# Fitting a nanobody to a heptose phosphatase

A binder that covers polar groups strips them of water and must offer something in return. The problem arose here on bacterial D,D-heptose 1,7-bisphosphate phosphatase, at a surface of helices, strand and loops where charged and nonpolar side chains lie close together. All structures and outcomes below were computed, and none was measured.

The target sequence: MSGIPAVFIDRDGTLSEEIGYVNHVSRFKLLEKSAAAIKKLNEANVPAVLVTNQAGVARGYFPERLIADVHVRMNELLAAGGAKLDGIYYCPHHPTAGEPPYRMDCDCRKPKTGLIDRAAAEMGLDAARSYMIGDKLSDVALAKRAGCAAGILVLTGYGRGDWEFNREREGVEPDFIAEDLLEAVDWLLKDLASRA

The starting nanobody: QVQLVESGGGLVQAGGSLRLSCAASGSISSYNIMGWYRQAPGKERELVAAITFSGSTGYADSVKGRFTISRDNAKNTVYLQMNSLKPEDTAVYYCNFRVFRPRKYTIIPDDYWGKGTPVTVSS

Predicted structure:
Amino acid sequence: MSGIPAVFIDRDGTLSEEIGYVNHVSRFKLLEKSAAAIKKLNEANVPAVLVTNQAGVARGYFPERLIADVHVRMNELLAAGGAKLDGIYYCPHHPTAGEPPYRMDCDCRKPKTGLIDRAAAEMGLDAARSYMIGDKLSDVALAKRAGCAAGILVLTGYGRGDWEFNREREGVEPDFIAEDLLEAVDWLLKDLASRA
Amino acid sequence: QVQLVESGGGLVQAGGSLRLSCAASGSISSYNIMGWYRQAPGKERELVAAITFSGSTGYADSVKGRFTISRDNAKNTVYLQMNSLKPEDTAVYYCNFRVFRPRKYTIIPDDYWGKGTPVTVSS
């Protein structure tokens, strides 16, 4: 109740190109409109918070240190476009792959709510007034589980395929379907203003 | 705690050059981005250029090809070489130092700002 609205954003396929596993910094690239989208959130004074599963750590595809290096590169690319993220939260776990401490049935692997719950507690955010954007229907499921104002599916990354072939299996309906992150942000800023 | 001191601003004729510098002091980690923002009267602060600790750079479209950002990591100092200046470059230029503070499975950005150095480009 005392928190402010925010936008929770998936990384791969939403903010950045979906390539499976980013196992080297050189493979990380923002999607064309991503910096412009985040800049609009910054200008509206709405916190932009990245929430991402990075199970490649648990699967042994790359060390956890790579996550930090990729996120340095991500922040460089955003800054070049005049944009910034206000928080970055990731889950390096998988329930069955790899070894401890990364093999873990954690609370933070999406669509579990732990990344949103942690960000809300640490940054003073109200999930009920907030939005979740991702390229998978499991991101929409995360929005519903966290009680977000809306869950938005983007058709970049896995989104078009997930919407076409997995919507019945997932059993969740996006509040909005956007071609990309910029369209999602344009929609949610109007929606947020209409609730004020 | 990080403190930033800018220098190098002033008055210059269109077509001229200036070099801004900004020295950072205090508790400085290697996981940071330094940069320059500017704010003209009645306008919002906008990014001009940014540079990472490893030397990767980014520029606003309005300054590409005219401005060059560089840094000296031993001195924790960032520089902005501004060439081919135009009247529309007139603004207060602010040094920014963004530190990324890793915590367990999170990265929290923290921004530090200089007091600003005025640049006036006369026609």
């Amino acid at each position: 109740m005392s928190g402010i609205p925010a936008v929770f954003i998936d990384r791969d396929g939403t903010l950045s190109e979906e390539i499976g596993y980013v196992n080297h910094v050189s493979r990380f690239k923002l999607l064309e409109k991503s910096a412009a989208a985040i800049k609009k959130l910054n200008e509206a004074n709405v916190p932009a918070v990245l929430v991402t599963n990075q199970a490649g750590v648990a699967r042994g595809y790359f060390p956890e240190r790579l996550i930090a290096d990729v996120h340095v590169r991500m922040n460089e690319l955003l800054a070049a476009g005049g944009a910034k993220l206000d928080g970055i939260y990731y889950c390096p776990h998988h329930p069955t792959a790899g070894e401890p401490p990364y093999r873990m049935d954690c609370d933070c692997r999406k669509p579990k709510t732990g990344l949103i719950d942690r960000a809300a507690a640490e940054m003073g955010l109200d999930a009920a007034r907030s939005y979740m954007i991702g390229d998978k229907l499991s991101d929409v499921a995360l929005a519903k589980r966290a009680g977000c104002a809306a869950g938005i599916l983007v058709l970049t990354g896995y989104g078009r395929g997930d919407w076409e072939f997995n919507r019945e299996r997932e059993g969740v309906e996006p509040d909005f379907i956007a071609e990309d992150l910029l369209e999602a942000v344009d929609w949610l800023l109007k929606d947020l203003a209409s609730r004020a | 705690q990080v403190q930033l001191v800018e220098s190098g601003g002033g008055l210059v004729q269109a077509g001229g050059s200036l070099r801004l510098s900004c020295a950072a002091s205090g508790s400085i980690s290697s996981y940071n981005i330094m940069g320059w923002y500017r704010q003209a009267p009645g306008k919002e602060r906008e990014l001009v250029a940014a540079i990472t600790f490893s030397g990767s750079t980014g520029y606003a479209d309005s300054v590409k090809g005219r401005f060059t950002i560089s840094r000296d990591n031993a001195k924790n100092t960032v520089y902005l070489q501004m060439n081919s200046l135009k009247p529309e470059d007139t603004a207060v230029y602010y040094c920014n130092f963004r530190v990324f503070r890793p915590r367990k499975y999170t990265i929290i950005p923290d921004d530090y700002w200089g007091k600003g150095t005025p640049v006036t480009v006369s026609s």

Mutations always refer to the nanobody, which is numbered sequentially rather than by an antibody scheme. Its three variable loops are CDR1, CDR2 and CDR3.

## Trial 1: T52V and T106I

Threonines in CDR2 and CDR3 became valine and isoleucine. Neither had assignable contacts, since the starting design had no reliable pose. The variant's predicted affinity came out behind the start. It too lacked a settled pose, so contacts could not explain the loss.

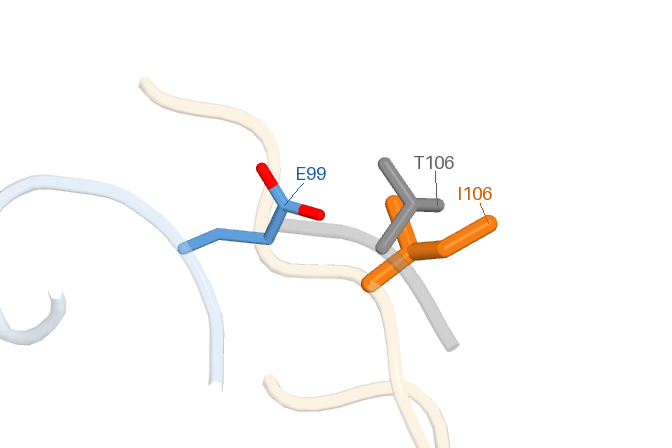
T106I near target Glu99, with the designs superimposed, the old side chain gray, the new one orange and target residues blue. Only one of the repeated predictions is pictured each time, with dashes for its possible hydrogen bonds; the text follows the consensus of the predictions, so the two can differ.

## Trial 2: P109V

Pro109 in CDR3, also without known partners, became valine. The binder was predicted to grip the target about as well as before. Its placement remained uncertain, and the starting sequence stayed the working design.

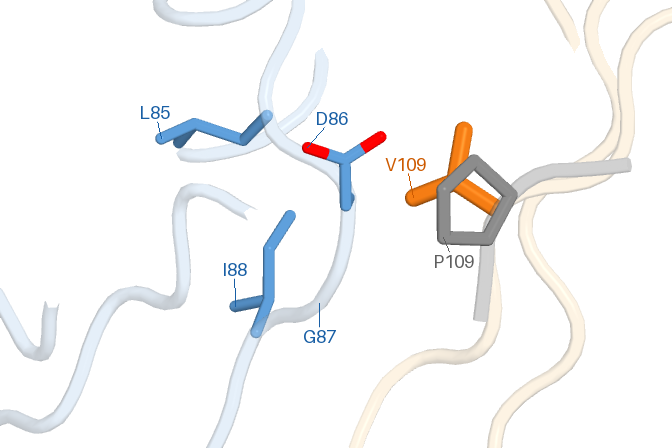
P109V with target Leu85, Asp86, Gly87 and Ile88.

## Trial 3: T106A

Thr106, still without a defined partner, was shortened to alanine. The modeled complex suggested tighter binding, and the mutation was kept. A credible pose emerged, with Ala106 against the target's Tyr89. A lone methyl group probably fitted where branched threonine, and perhaps isoleucine, could not.

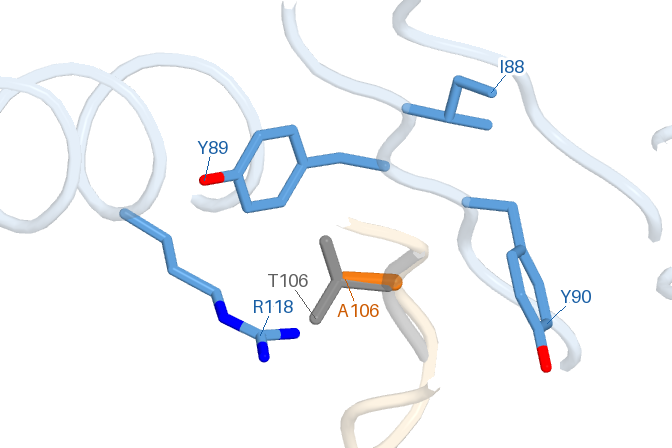
T106A with target Ile88, Tyr89, Tyr90 and Arg118.

## Trial 4: Y105G

Glycine replaced Tyr105 in CDR3, which lay against the target's Glu64, Tyr90, Pro92 and His93 and shared a backbone hydrogen bond with Tyr90. The binding prediction was a large loss. No dependable pose remained, suggesting that this version of the binder relied on the ring's packing or on a stiffer backbone.

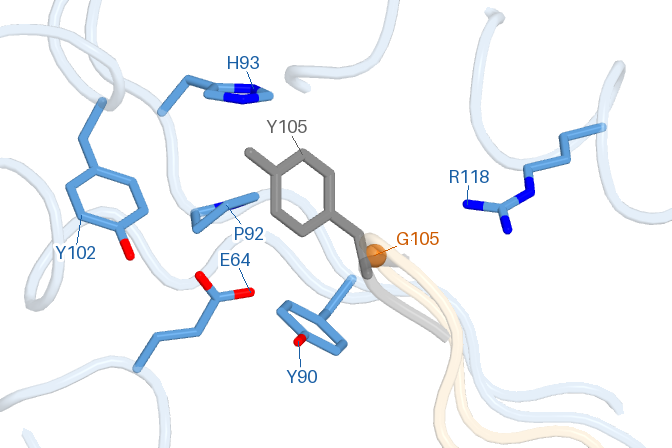
Y105G with target Glu64, Tyr90, Pro92 and His93.

## Trial 5: K104P

Lys104 in CDR3, whose backbone hydrogen-bonded to the target's Arg118, became proline. The complex was predicted to be about equally stable, and the change was not adopted. The bond survived, presumably because it needed no lysine side chain, although the binder's Ile107 lost contact with target His71.

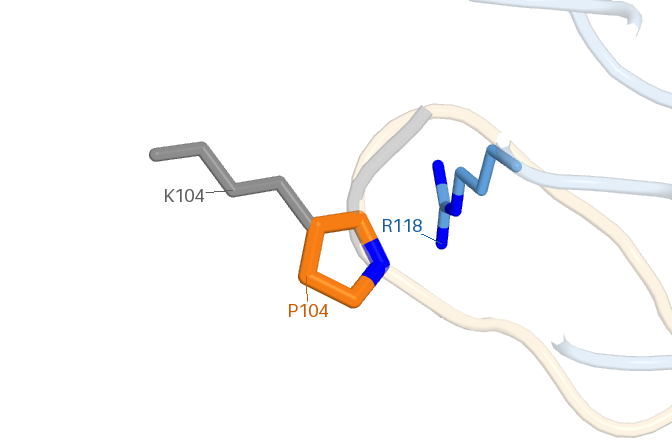
K104P with target Arg118.

## Trial 6: S56P

Proline replaced Ser56 in CDR2, which only grazed the target's Arg73 and Glu76. Predicted affinity came out even with the working design, which was retained. Pro56 just brushed Glu76, so one marginal contact seemed to have replaced another.

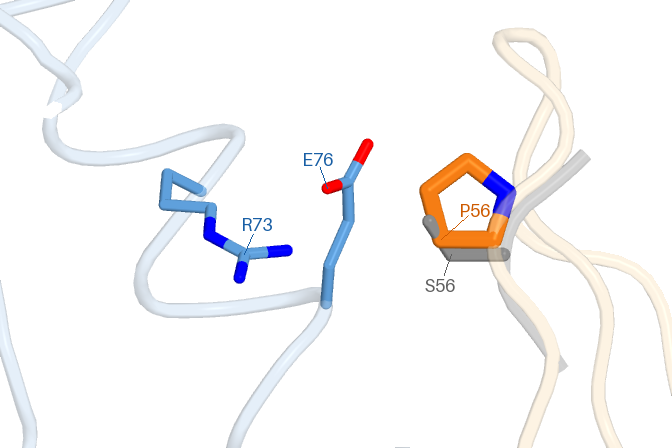
S56P with target Arg73 and Glu76.

## Trial 7: I33A

Ile33 in CDR1, resting on the target's Ala79, was cut back to alanine. The modeled grip was about the same, and isoleucine stayed. Ala33 made no persistent contact, implying that this small nonpolar patch contributed little at that stage.

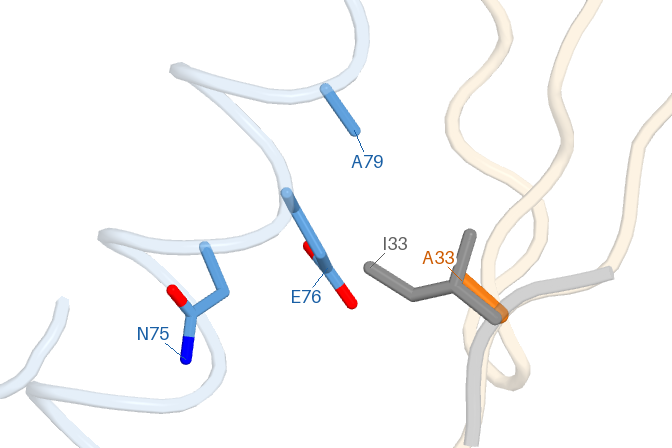
I33A with target Asn75, Glu76 and Ala79.

## Trial 8: I108P

Ile108 in CDR3, which leaned on the target's Tyr89, became proline. The model suggested much looser binding, and the pose became unreliable. Proline restricts backbone angles and lacks an amide hydrogen, so it may have distorted the segment running along the target's strand.

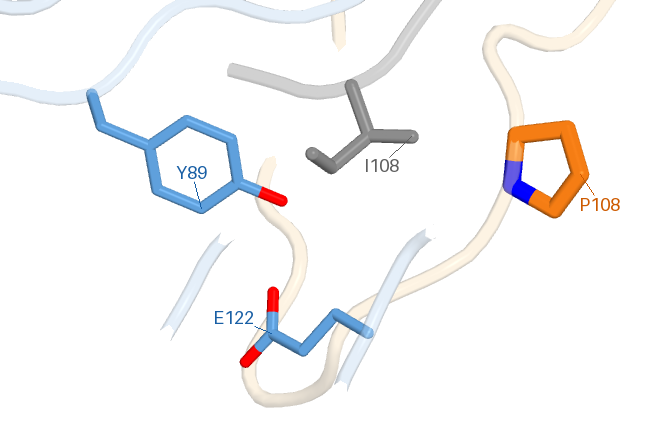
I108P with target Tyr89 and Glu122, the designs superimposed.

## Trial 9: S56A and Y105F

Two hydroxyls were removed, from Ser56 at the fringe of target Arg73 and Glu76, and from Tyr105 against target Glu64, Tyr90, Pro92 and His93. The predicted result was essentially no change, and neither mutation was kept. Phe105 preserved all the tyrosine's contacts, suggesting that its hydroxyl was dispensable. Ala56 grazed Glu76, and the binder's Arg98 gained a hydrogen bond to the backbone of target Leu85.

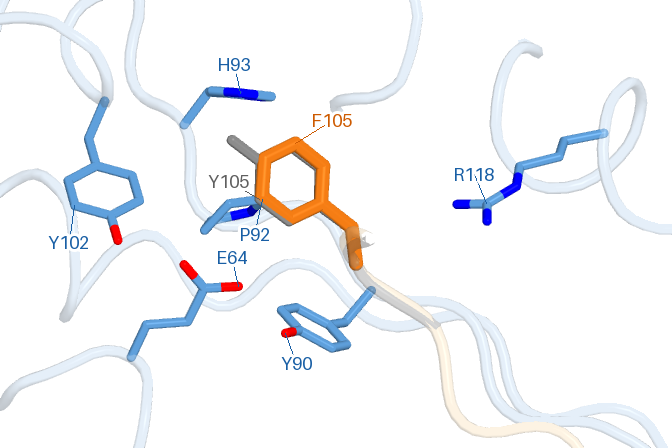
Y105F with target Glu64, Tyr90, Pro92 and His93.

## Trial 10: Y59G

Tyr59 in CDR2, in only glancing contact with the target's Ala80, became glycine. The complex was predicted to be more stable, and this became the working design. Gly59 lightly touched target Lys39 and Gly82. The binder's Arg98 bonded to the target's Leu85 backbone, while its Asp111 lost a salt bridge to target Lys84. These contacts did not clearly explain the gain, though removing a bulky ring may have let CDR2 settle closer.

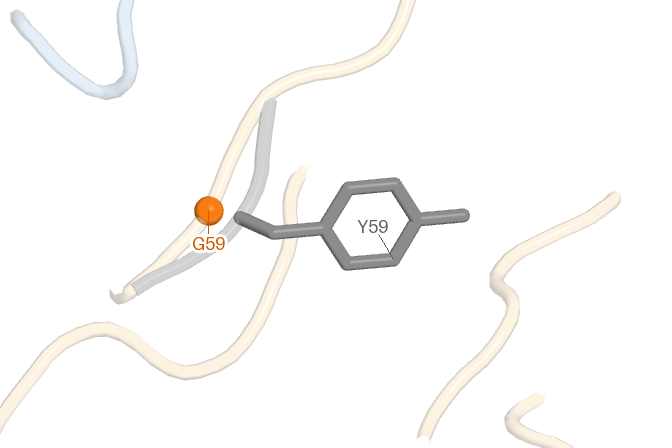
Y59G with the designs superimposed and no target residue near enough to be drawn.

## Trial 11: F100Y and I108T

In CDR3, Phe100, against the target's Asn75, became tyrosine, and Ile108, against its Tyr89, became threonine. Predicted affinity came out ahead, and both were carried forward. Tyr100 kept its packing and added a hydrogen bond to the backbone of target Leu85, while Thr108 scarcely reached Tyr89. Elsewhere, binder Glu44 gained a hydrogen bond to target Asn45, and binder Tyr31 lost one to Asn75. The new hydroxyl at position 100 was a plausible contributor, but neither mutation was tested alone.

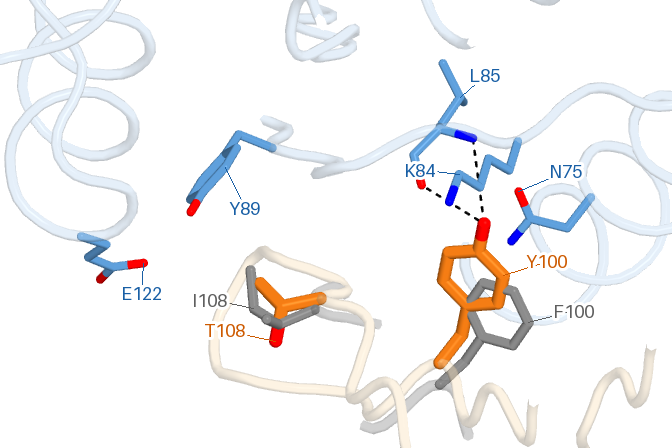
F100Y and I108T with target Asn75, Lys84, Leu85 and Tyr89.

## Trial 12: A106D

Ala106, seated against the target's Tyr89, became aspartate. The binder was predicted to grip far worse, and no trustworthy pose was found. A carboxylate is costly to remove from water and was probably ill suited to a snug space beside an aromatic ring.

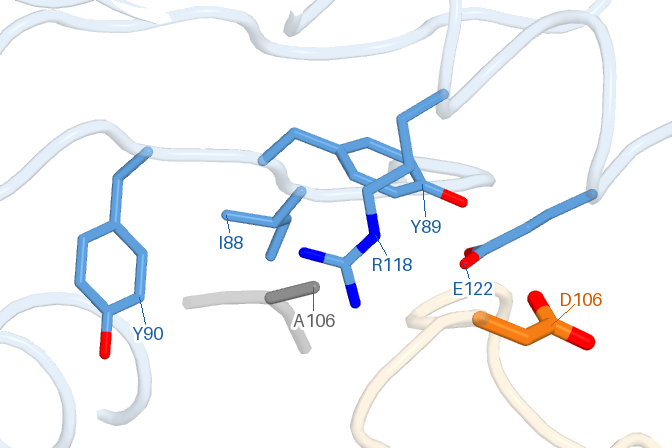
A106D with target Ile88, Tyr89, Tyr90, Arg118 and Glu122, the designs superimposed.

## Trial 13: Y31N and Y105G

Tyr31 in CDR1, lying on the target's Val72, became asparagine. Tyr105, still against target Glu64, Tyr90, Pro92 and His93, became glycine. The modeled complex suggested tighter binding, and both entered the working design. Asn31 only skimmed Val72, and Gly105 retained just the backbone bond to Tyr90.

Reduced packing did not explain the gain, and Y105G alone had been very damaging in trial 4. Perhaps the intervening mutations, or Y31N itself, supported the pose well enough to make the ring unnecessary.

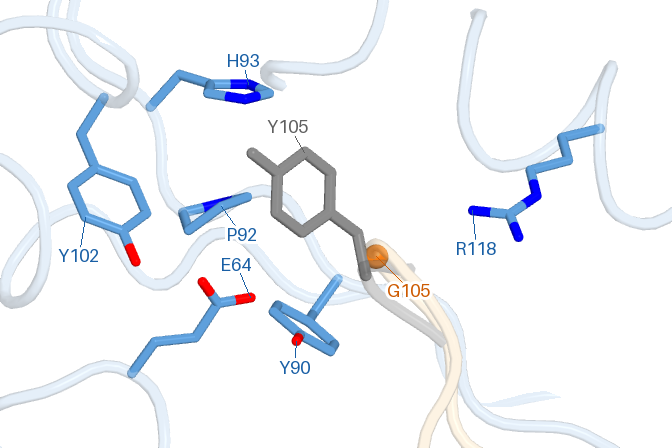
Y105G with target Glu64, Tyr90, Pro92 and His93.

## Trial 14: R98E and Y100V

Arg98 in CDR3, which lay against the target's Lys84 despite their like charges, became glutamate. Tyr100, against target Asn75, became valine. Both old residues hydrogen-bonded to the target's Leu85 backbone. The binding prediction was a severe loss, with no reliable pose. Glutamate might have complemented Lys84, but neither new side chain could donate a hydrogen bond to a backbone carbonyl. That may have mattered more, although the two effects were not separated.

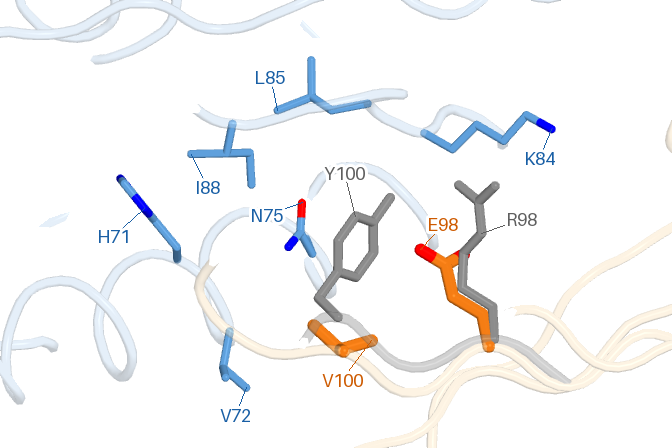
R98E and Y100V with target His71, Asn75, Lys84, Leu85 and Ile88, the designs superimposed.

## Trial 15: R98F and I107V

Arg98, with the same contacts to target Lys84 and Leu85, became phenylalanine. Valine replaced Ile107 in CDR3, which touched the target's His71 and Ile88 and paired with the Ile88 backbone. The complex was predicted to be less stable, and the pair was dropped.

Phe98 still met Lys84 but lost the Leu85 bond, and Val107 held Ile88 but no longer reached His71. Either loss could have mattered. The binder also lost its links from Glu44 to target Asn45 and from Gly59 and Asp61 to target Lys39. New contacts from its Tyr37, Ser54 and Tyr100 apparently did not compensate.

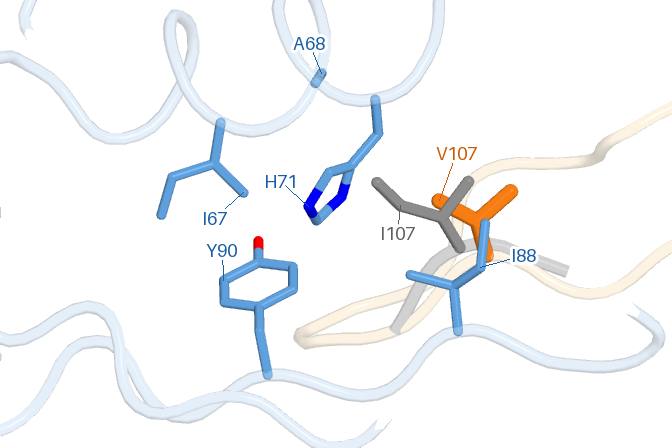
I107V with target Ile67, Ala68, His71, Ile88 and Tyr90.

## Trial 16: S56L and K104P

Ser56, now just brushing the target's Ala80, became leucine, and Lys104, bonded through its backbone to target Arg118, became proline. Predicted affinity came out ahead, and both were kept. Leu56 packed against target Glu76 and Ala80, while Pro104 preserved the Arg118 bond. The binder's Asn31, Ser54 and Tyr100 also engaged target Val72, Glu76 and Ile88, respectively.

Leucine may have reached helix surface that serine, proline and alanine could not cover. K104P alone had been neutral, but in an earlier design, so the credit remained uncertain.

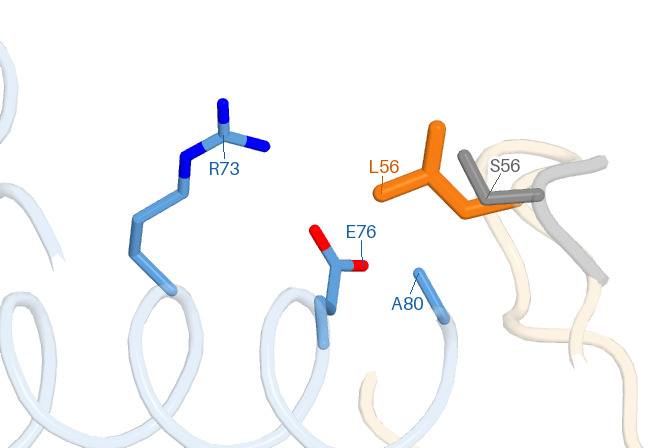
S56L with target Arg73, Glu76 and Ala80.

## Trial 17: G58R

Gly58 in CDR2, in faint contact with the target's Ala79, Ala80 and Gly82, became arginine. The modeled grip was far worse, and glycine stayed. Arg58 lay across target Ala80, Gly81 and Gly82 and hydrogen-bonded to the Ala80 backbone, while binder Ile107 gained target Ile67 and Tyr90. However, the hydrogen bonds from binder Glu44 to Asn45 and from binder Gly59 to Lys39 disappeared. The long side chain may have wedged this edge of the interface open.

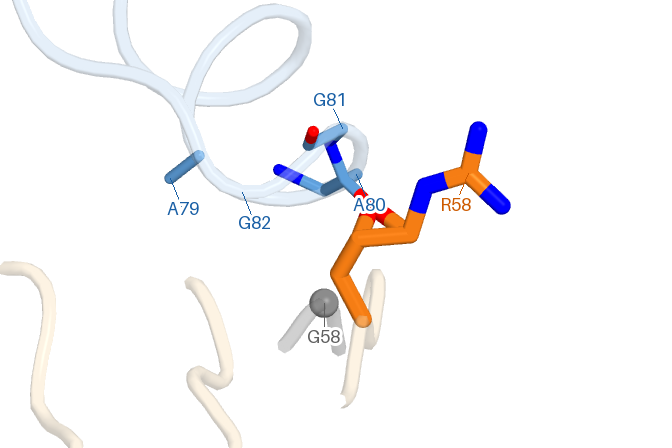
G58R with target Ala79, Ala80, Gly81 and Gly82.

## The final design

The best design came from trial 16 and carried Y31N, S56L, Y59G, F100Y, K104P, Y105G, T106A and I108T. It had a confidently modeled interface and was predicted to bind far better than the start.

Its sequence: QVQLVESGGGLVQAGGSLRLSCAASGSISSNNIMGWYRQAPGKERELVAAITFSGLTGGADSVKGRFTISRDNAKNTVYLQMNSLKPEDTAVYYCNFRVYRPRPGAITPDDYWGKGTPVTVSS

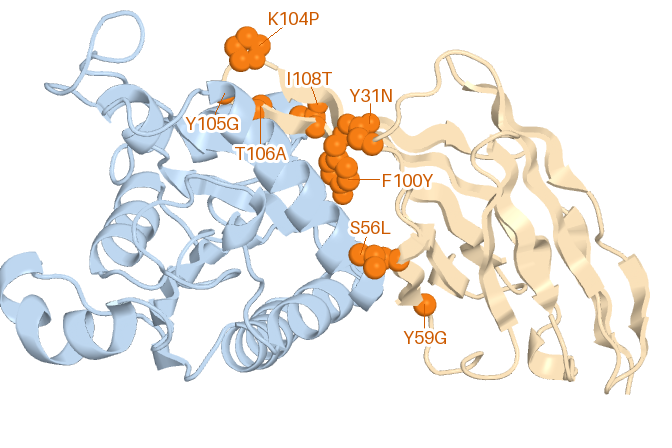
The whole final complex, with the target pale blue, the binder pale orange and side chains that differ from the start as orange spheres.

## What the target wants

The predictions favored a CDR3 running along the target's strand, with binder positions 105 and 107 bonded backbone to backbone with Tyr90 and Ile88. Position 106 did best with a small nonpolar side chain against target Tyr89. The preferred designs kept Ile107, reaching target His71, and two hydrogen-bond donors, Arg98 and Tyr100, at the target's Leu85 backbone.

On the helical side, the models favored leucine at binder position 56, over target Glu76 and Ala80, and glycines at 58 and 59 near the helix end. Framework residues Tyr37 and Glu44 added hydrogen bonds to target Lys84 and Asn45, though neither was varied.

The predictions argued against aspartate or branching at binder position 106, proline at 108, arginine at 58, and paired changes that removed the donors to Leu85. They favored giving up the ring at position 105 only in the company of other mutations.